User: An AraC-like DNA-binding protein from bacteria presents a surface where greasy side chains lie among charged ones. How can a minibinder cover the nonpolar patches while leaving the charges with water or a partner?

The target is: MDSLNLNSTAAVPGSSAVPHFSPPDAARVRELASLVARHAPREGICPTSIPRVSAIKLSAPSDELVHALHQPAVCIIAQGAKRVMLRDEVYDYDASRFLVFSTDLPISAQVTHAKSSEPYLCFRLDLDPAEISELVLQAGPPPARRAATQRGLFLSSVSNGMLDAAIRLMHLLDSPEDAAALAPLATRELVYRLLRSEQGERLAQVARADSHANRVMRAVSRLKSNFAEPLKLDELARECCMSTSSLHHHFRAVTAMSPLQYQKQLRLQEARRLLLSEGMEVSKAGYSVGYESASQFSREYSRLFGVPPSKDVSRFEMMAG

The 63-residue starting binder is: SKEKFLKKLKKKYIFVFFGFELSHEARKELFKEFERIVDSGEVNKESIRRFAKMVRYYLKNEK

Modelled complex:
Amino acid sequence: MDSLNLNSTAAVPGSSAVPHFSPPDAARVRELASLVARHAPREGICPTSIPRVSAIKLSAPSDELVHALHQPAVCIIAQGAKRVMLRDEVYDYDASRFLVFSTDLPISAQVTHAKSSEPYLCFRLDLDPAEISELVLQAGPPPARRAATQRGLFLSSVSNGMLDAAIRLMHLLDSPEDAAALAPLATRELVYRLLRSEQGERLAQVARADSHANRVMRAVSRLKSNFAEPLKLDELARECCMSTSSLHHHFRAVTAMSPLQYQKQLRLQEARRLLLSEGMEVSKAGYSVGYESASQFSREYSRLFGVPPSKDVSRFEMMAG
Amino acid sequence: SKEKFLKKLKKKYIFVFFGFELSHEARKELFKEFERIVDSGEVNKESIRRFAKMVRYYLKNEK
């Protein structure tokens, strides 16, 4: 038994040197790419008429990192390649693997392979914890495979069954009279196949109210609602029915960061939105997200985004004019 | 050029185009307004300001 499969998931993300299973059928991958391109009329994430389903197109590699709080989703690349970073962990993937976010995670990302004649194309389905819970009840919980791995971001091999479900979903965009009845069935099949995949237990855990992963998700939700206020770790732990040491341990296991580090990500990403999208003054943006020191705000902003806040603002204004 | 303006707009509103913190329905409405602005050719400070107000509205009313 090769024990490296679970313990080294983050060590060599995106490597295709040793396929785990048969590679996905090239014709299915090409069909999904064609469907994604058809339903992505513009650059970026294009929402579709089917709930939770989006088509993503980028015609050039990213020239800088994109920072986002990524919500729970499964992402299946049909063309091109992408790098996602969670703290120091790097996840490189292409059509041979899919990426799952089982909880909200602050990440940085960049499309690494794309051009106008061959754009990056990705299918995205947002994950619904209620649907996951229902499927676990119906099909039984997936078996515990080894020592629990808790990271809320993971890669897994794409199967032809998953591709078939995604293709059926995308075809329904051309048949809206059928979509209301049939899209939930194809969505449910895709989620079921995720639960039965090699990493399915990680996904099932977020649906179990008594699991550490579910409790960390509750802590994340709390932080998202109150990140501008000072962090009170013992209060957060109590709300999640955990000791402070248990919360700290499992929060890091799921998110790769401490609750305080997570809060800083939320603060800085919201401050950047206020500066760039709403034109808020730099000092006001820092204070509005909970910083008490303009110099600390500027230093931490620069560390995360690579530029000071005032330069970030003037750079964007020059690009707009 | 339209491509240059779209690249700048994408950078400014990256969180809208990557979809975090907004419901699928809110994203659909914002995407429709984005398409309207691009198709009309009125990519300017005023139309971008109106778009930003829509984003703020959905962020406040999605809670």

Model: Comparing each mutant with the running best, initially your starting binder, offers clues. Both the structures and the effects on binding are computed, not measured, and may be mistaken.

User: What do K8Q and Y13G do in the binder's first helix?

Model: Predicted binding is reduced. Binder Lys8 originally rests against target Ala320, and binder Tyr13 against target Ser277. Glycine removes a ring and tends to loosen helices, but the mutant has no reliable placement to show which edit matters.

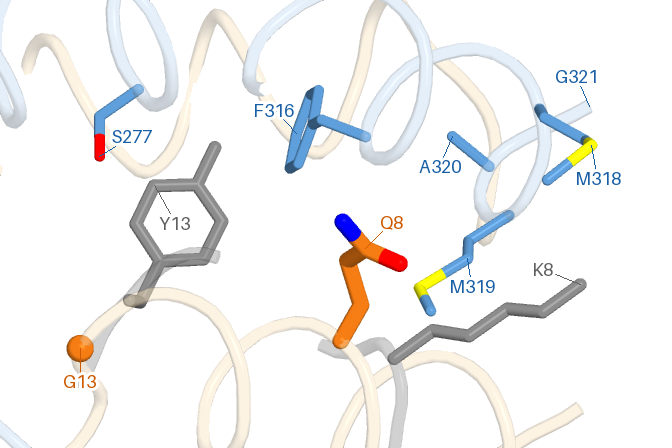
K8Q and Y13G near target Ser277 and Ala320, with old side chains gray, new ones orange and target residues blue. These views use one predicted model apiece and draw its polar contacts as dashes; the text goes by what most predictions agree on, which may be fewer bonds.

User: How about F18I with H24I?

Model: This mutant is less likely to bind, by the model. Binder Phe18 covers target Ile45 and Val66, while His24, in the binder's second helix, hydrogen-bonds to the target backbone at Thr48, Ile50 and Arg52. The new contacts are uncertain, but isoleucine offers neither a flat ring nor side-chain hydrogen bonds.

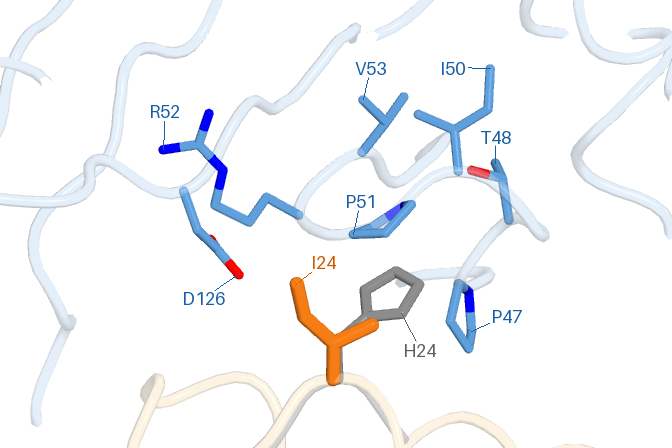
H24I, laid onto the earlier pose, beside target Thr48, Ile50 and Arg52.

User: And E21K with D39L?

Model: Predicted binding falls. Binder Glu21, in a loop, and Asp39, in the second helix, form salt bridges with target Lys224 and Arg42 respectively. Reversing one charge and removing the other plausibly costs those attractions, though the mutant's pose is unresolved.

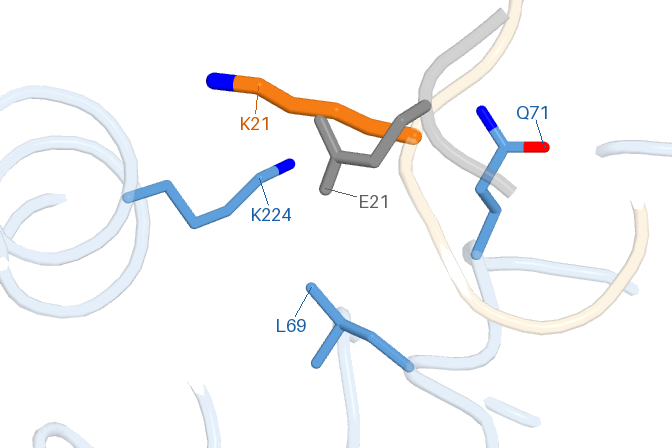
E21K with target Leu69, Gln71 and Lys224.

User: What about K8R, K28R and D39E?

Model: Predicted binding is essentially unchanged, so the start remains the running best. Binder Arg8 still touches target Ala320, and binder Arg28 extends from target Pro47 to a hydrogen bond with the Thr48 backbone. Binder Glu39, however, loses the bridge to target Arg42, so gains and losses may cancel.

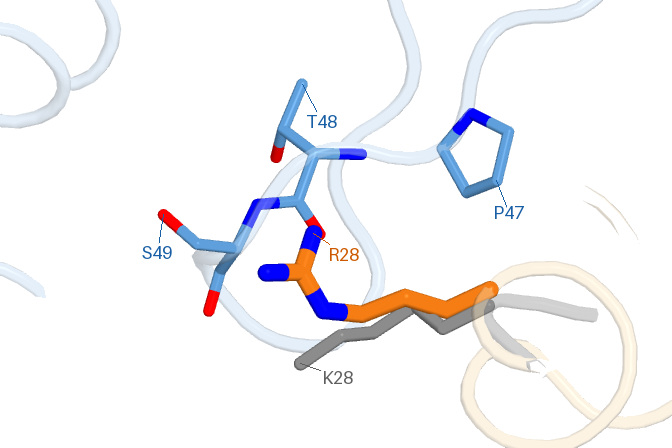
K28R with target Pro47, Thr48 and Ser49.

User: What follows from F15K and R27W?

Model: The model makes binding less likely. Binder Phe15 leans on target Arg273, where a lysine could be repelled. Binder Arg27, although near target Arg124, has a salt bridge to Asp126 that tryptophan cannot make. Without a dependable new pose, both explanations are inferences.

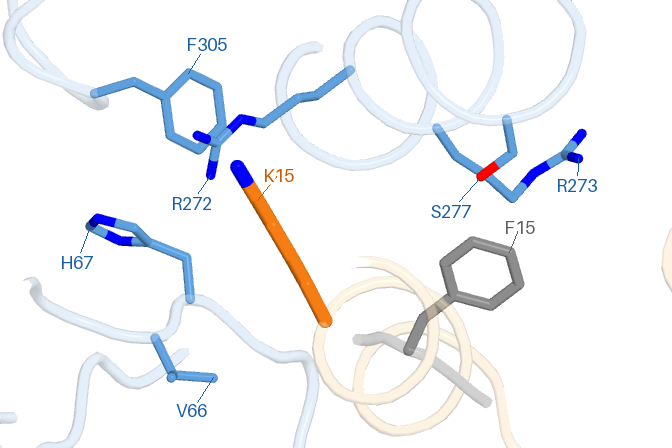
F15K, laid onto the earlier pose, near target Arg272 and Arg273.

User: Suppose the edits are E35R and L59D.

Model: Predicted binding drops. Binder Glu35 pairs with target Arg42, so arginine would probably face a like charge. Leu59, in the binder's third helix, lies against target Arg273, and aspartate gives up that nonpolar surface. Where this mutant would sit is unclear.

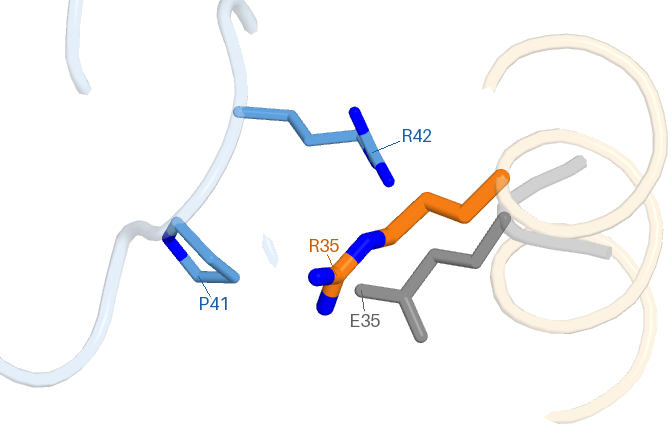
E35R, laid onto the earlier pose, beside target Pro41 and Arg42.

User: How do K12H and R27Y fare?

Model: They lower predicted binding. Binder Lys12 originally contacts target Leu276 and Ser277, and binder Arg27 supplies a charge for target Asp126 that tyrosine lacks. No trustworthy arrangement emerges, and either edit could be responsible.

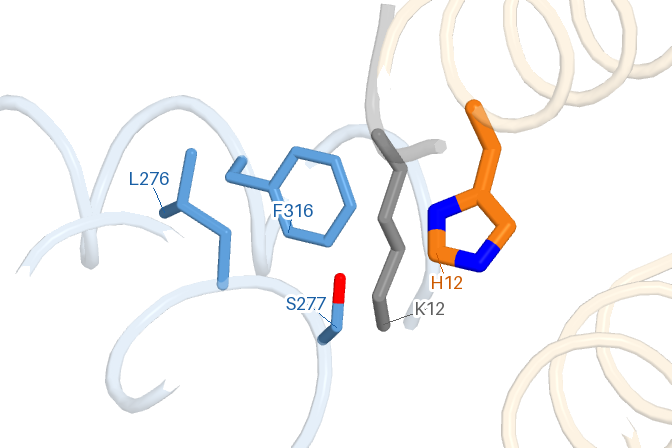
K12H with target Leu276, Ser277 and Phe316.

User: And R27Y paired with L22I?

Model: Again, predicted binding is reduced, with no settled pose. Binder Leu22, in the loop, only grazes target Gln71. Every mutant replacing binder Arg27 with an aromatic residue fares worse, which suggests a poor fit, although each carries another edit.

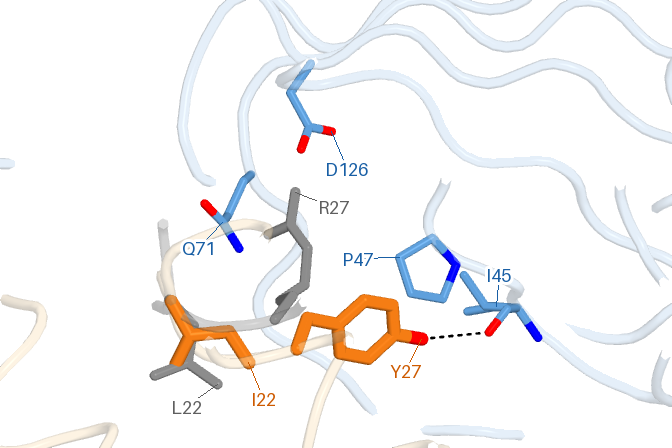
R27Y and L22I with target Gln71 and Asp126.

User: What happens with H24F and K63R?

Model: Predicted binding is improved, and both edits enter the running best. Binder Phe24 gives up histidine's hydrogen bonds but stays against target Pro47, Pro51, Arg52 and Val53, suggesting that a nonpolar ring suffices here. At the binder's tail, Lys63 has no steady partner, whereas Arg63 bridges to target Glu270 despite nearby Arg273. Either edit may supply the gain.

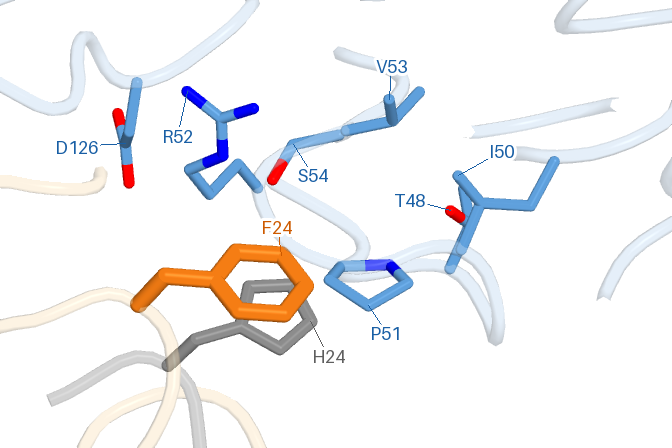
H24F with target Pro51, Arg52 and Val53.

User: From there, what do F24L and E35P do?

Model: This mutant is far less likely to bind, by the model, and cannot be placed with confidence. Leucine removes the binder's ring beside target Pro51 and Val53. Proline removes the charge that pairs with target Arg42 and may also distort the binder's second helix.

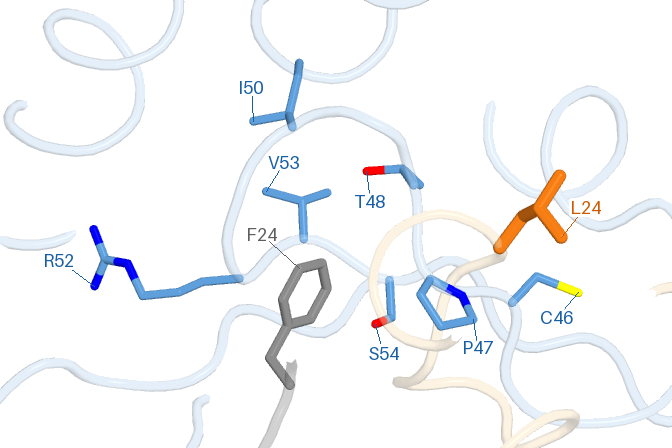
F24L, laid onto the earlier pose, near target Pro47, Arg52 and Val53.

User: What about F20M and L59K?

Model: Predicted binding stays about level, and neither edit is kept. Binder Phe20 touches target Ala68; Met20 also reaches target Val66, His70 and Ile107, with a backbone hydrogen bond to Gln71. Binder Lys59 stays against target Arg273 and bridges to Glu270, but binder Arg56 and Arg63 lose salt bridges, perhaps offsetting the additions.

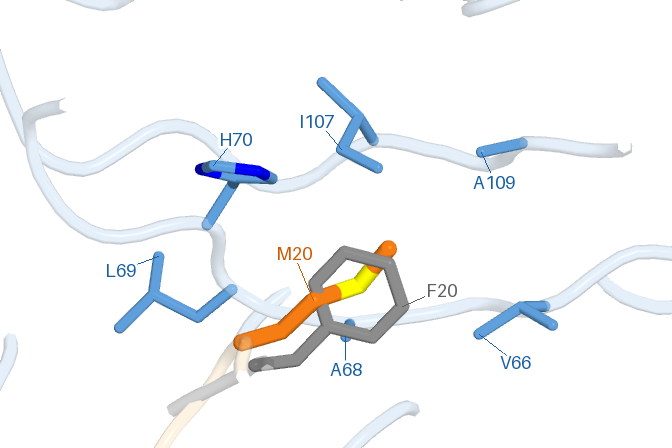
F20M with target Val66, Ala68, His70 and Ile107.

User: And K8R, K12L and V38I?

Model: Predicted binding is greatly improved, making this the running best. Binder Leu12 trades lysine's contact with target Ser277 for a nonpolar patch of Phe316, Met319 and Ala320, which plausibly suits leucine. Binder position 8 switches from touching target Ala320 to hydrogen-bonding with the Met318 backbone, and binder Ile38 presses on target Arg42, which valine only brushes. The whole pose shifts too, bringing binder Phe15 onto target Arg272 and Leu276, so no single edit earns the credit.

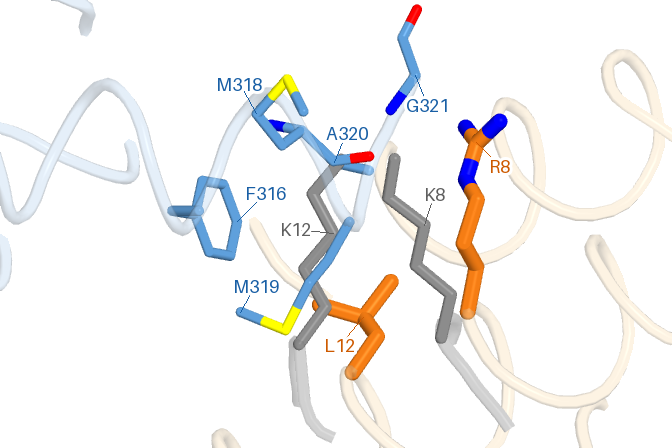
K12L and K8R near target Phe316, Met318 and Met319, with the old binder laid onto the new pose.

User: What comes of G19N with K28L?

Model: By the model, this mutant is more likely to bind, and both edits carry forward. Gly19, in the binder's first helix, scarcely reaches the target, whereas Asn19 hydrogen-bonds to target Arg272 and the His67 backbone. Binder Leu28 rests on target Pro47, as lysine does. The amide's new bonds may explain the gain, but a greasier neighbor for proline could also help.

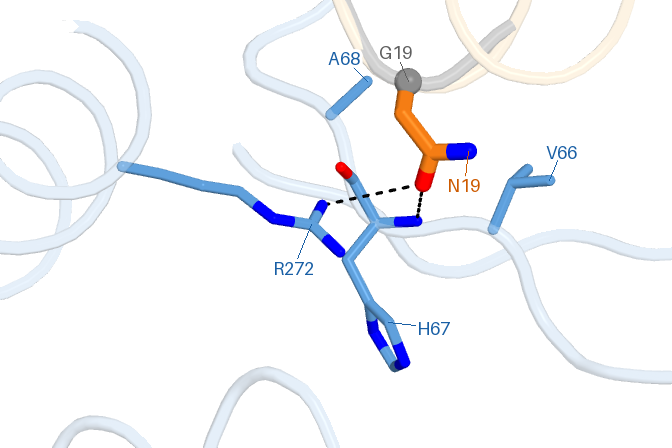
G19N with target His67 and Arg272.

User: How about I14T, F15E and I38Q?

Model: Predicted binding is reduced, so the running best stands. Binder Phe15 nestles among target Arg272, Leu276, Phe316 and Met319; glutamate keeps only Met319 of these and adds a salt bridge to target Arg315. Binder Thr14 largely loses isoleucine's contact with target Glu43, while binder Gln38 still meets target Arg42. The new bridge probably cannot repay the lost packing.

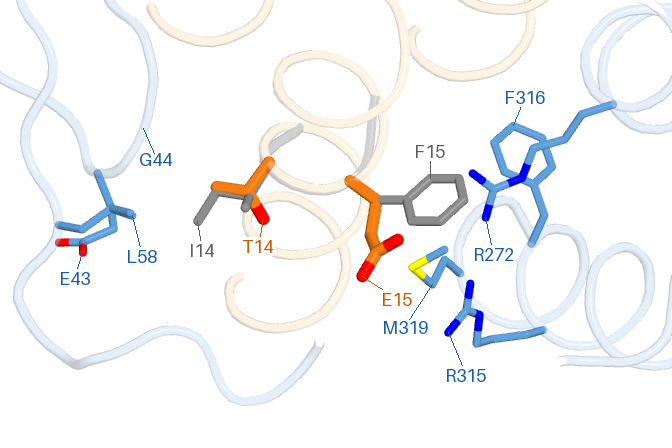
F15E and I14T with target Glu43, Arg315 and Met319.

User: What do N19S, R56N and L59D do?

Model: Predicted binding falls sharply. The shorter binder Ser19 loses asparagine's hydrogen bonds. Binder Arg56 bonds to target Glu317 and the Leu276 backbone, whereas Asn56 simply touches target Glu278. Binder Asp59, replacing a marginal leucine contact, pairs with target Arg273 but lies near negatively charged Glu278. The pose also moves, taking binder Leu12 off target Met319 and Ala320, so the damage may be shared.

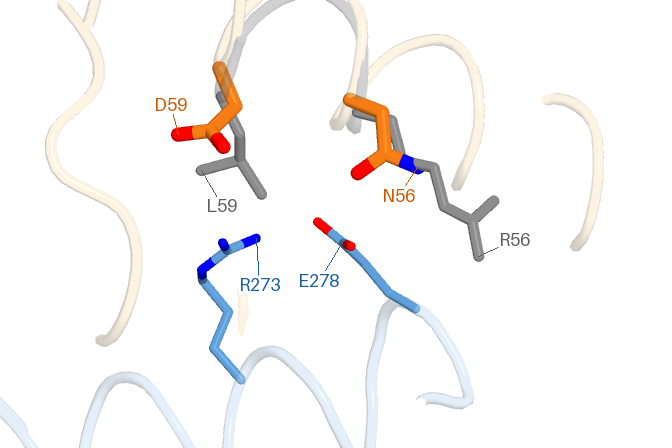
R56N and L59D near target Arg273 and Glu278, with the old binder laid onto the new pose.

User: And F17M, R56T and E62D?

Model: There is little change in predicted binding, and the edits are not kept. Binder Met17 retains target Ile45 but loses Pro47, and binder Asp62 preserves a backbone hydrogen bond to target Arg273. Binder Thr56 still lies against target Ser277 and Phe316 without arginine's polar bonds, suggesting that those bonds are dispensable.

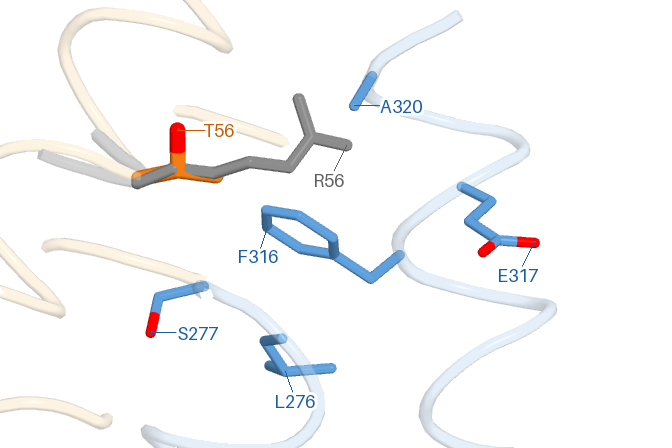
R56T with target Ser277, Phe316 and Glu317.

User: Which design is best overall?

Model: The one carrying K8R, K12L, G19N, H24F, K28L, V38I and K63R. Its predicted binding is far better than the start's, and its interface is modelled with confidence.

Its sequence is: SKEKFLKRLKKLYIFVFFNFELSFEARLELFKEFERIIDSGEVNKESIRRFAKMVRYYLKNER

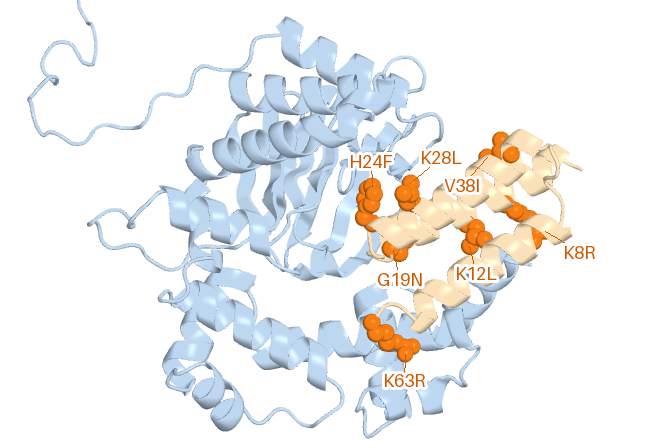
The whole final complex, with the target pale blue, the binder pale orange and side chains differing from the start as orange spheres.

User: So what does this target want from a binder?

Model: The predictions favor nonpolar anchors bordered by well-placed polar groups, although grouped edits leave individual contributions uncertain. Binder Leu12 and Phe15 cover the target's helical patch around Phe316 and Met319. Binder Phe18 lies on target Ile45 and Val66, while binder Phe24, Leu28 and Phe31 surround target Pro47.

Among polar groups, they favor an amide at binder position 19 for target His67 and Arg272, acids at binder positions 35 and 39 for target Arg42, and binder Arg63 for target Glu270 and Glu278. Binder positions 17, 20 and 56 appear to tolerate some substitution.

The predictions weigh against stripping rings from binder positions 15, 18 and 24, reversing the charges at 21 and 35, placing an aromatic residue at 27 or aspartate at 59, and introducing glycine or proline into the contacting helices. They also suggest that an extra salt bridge is a poor trade when it costs nonpolar packing.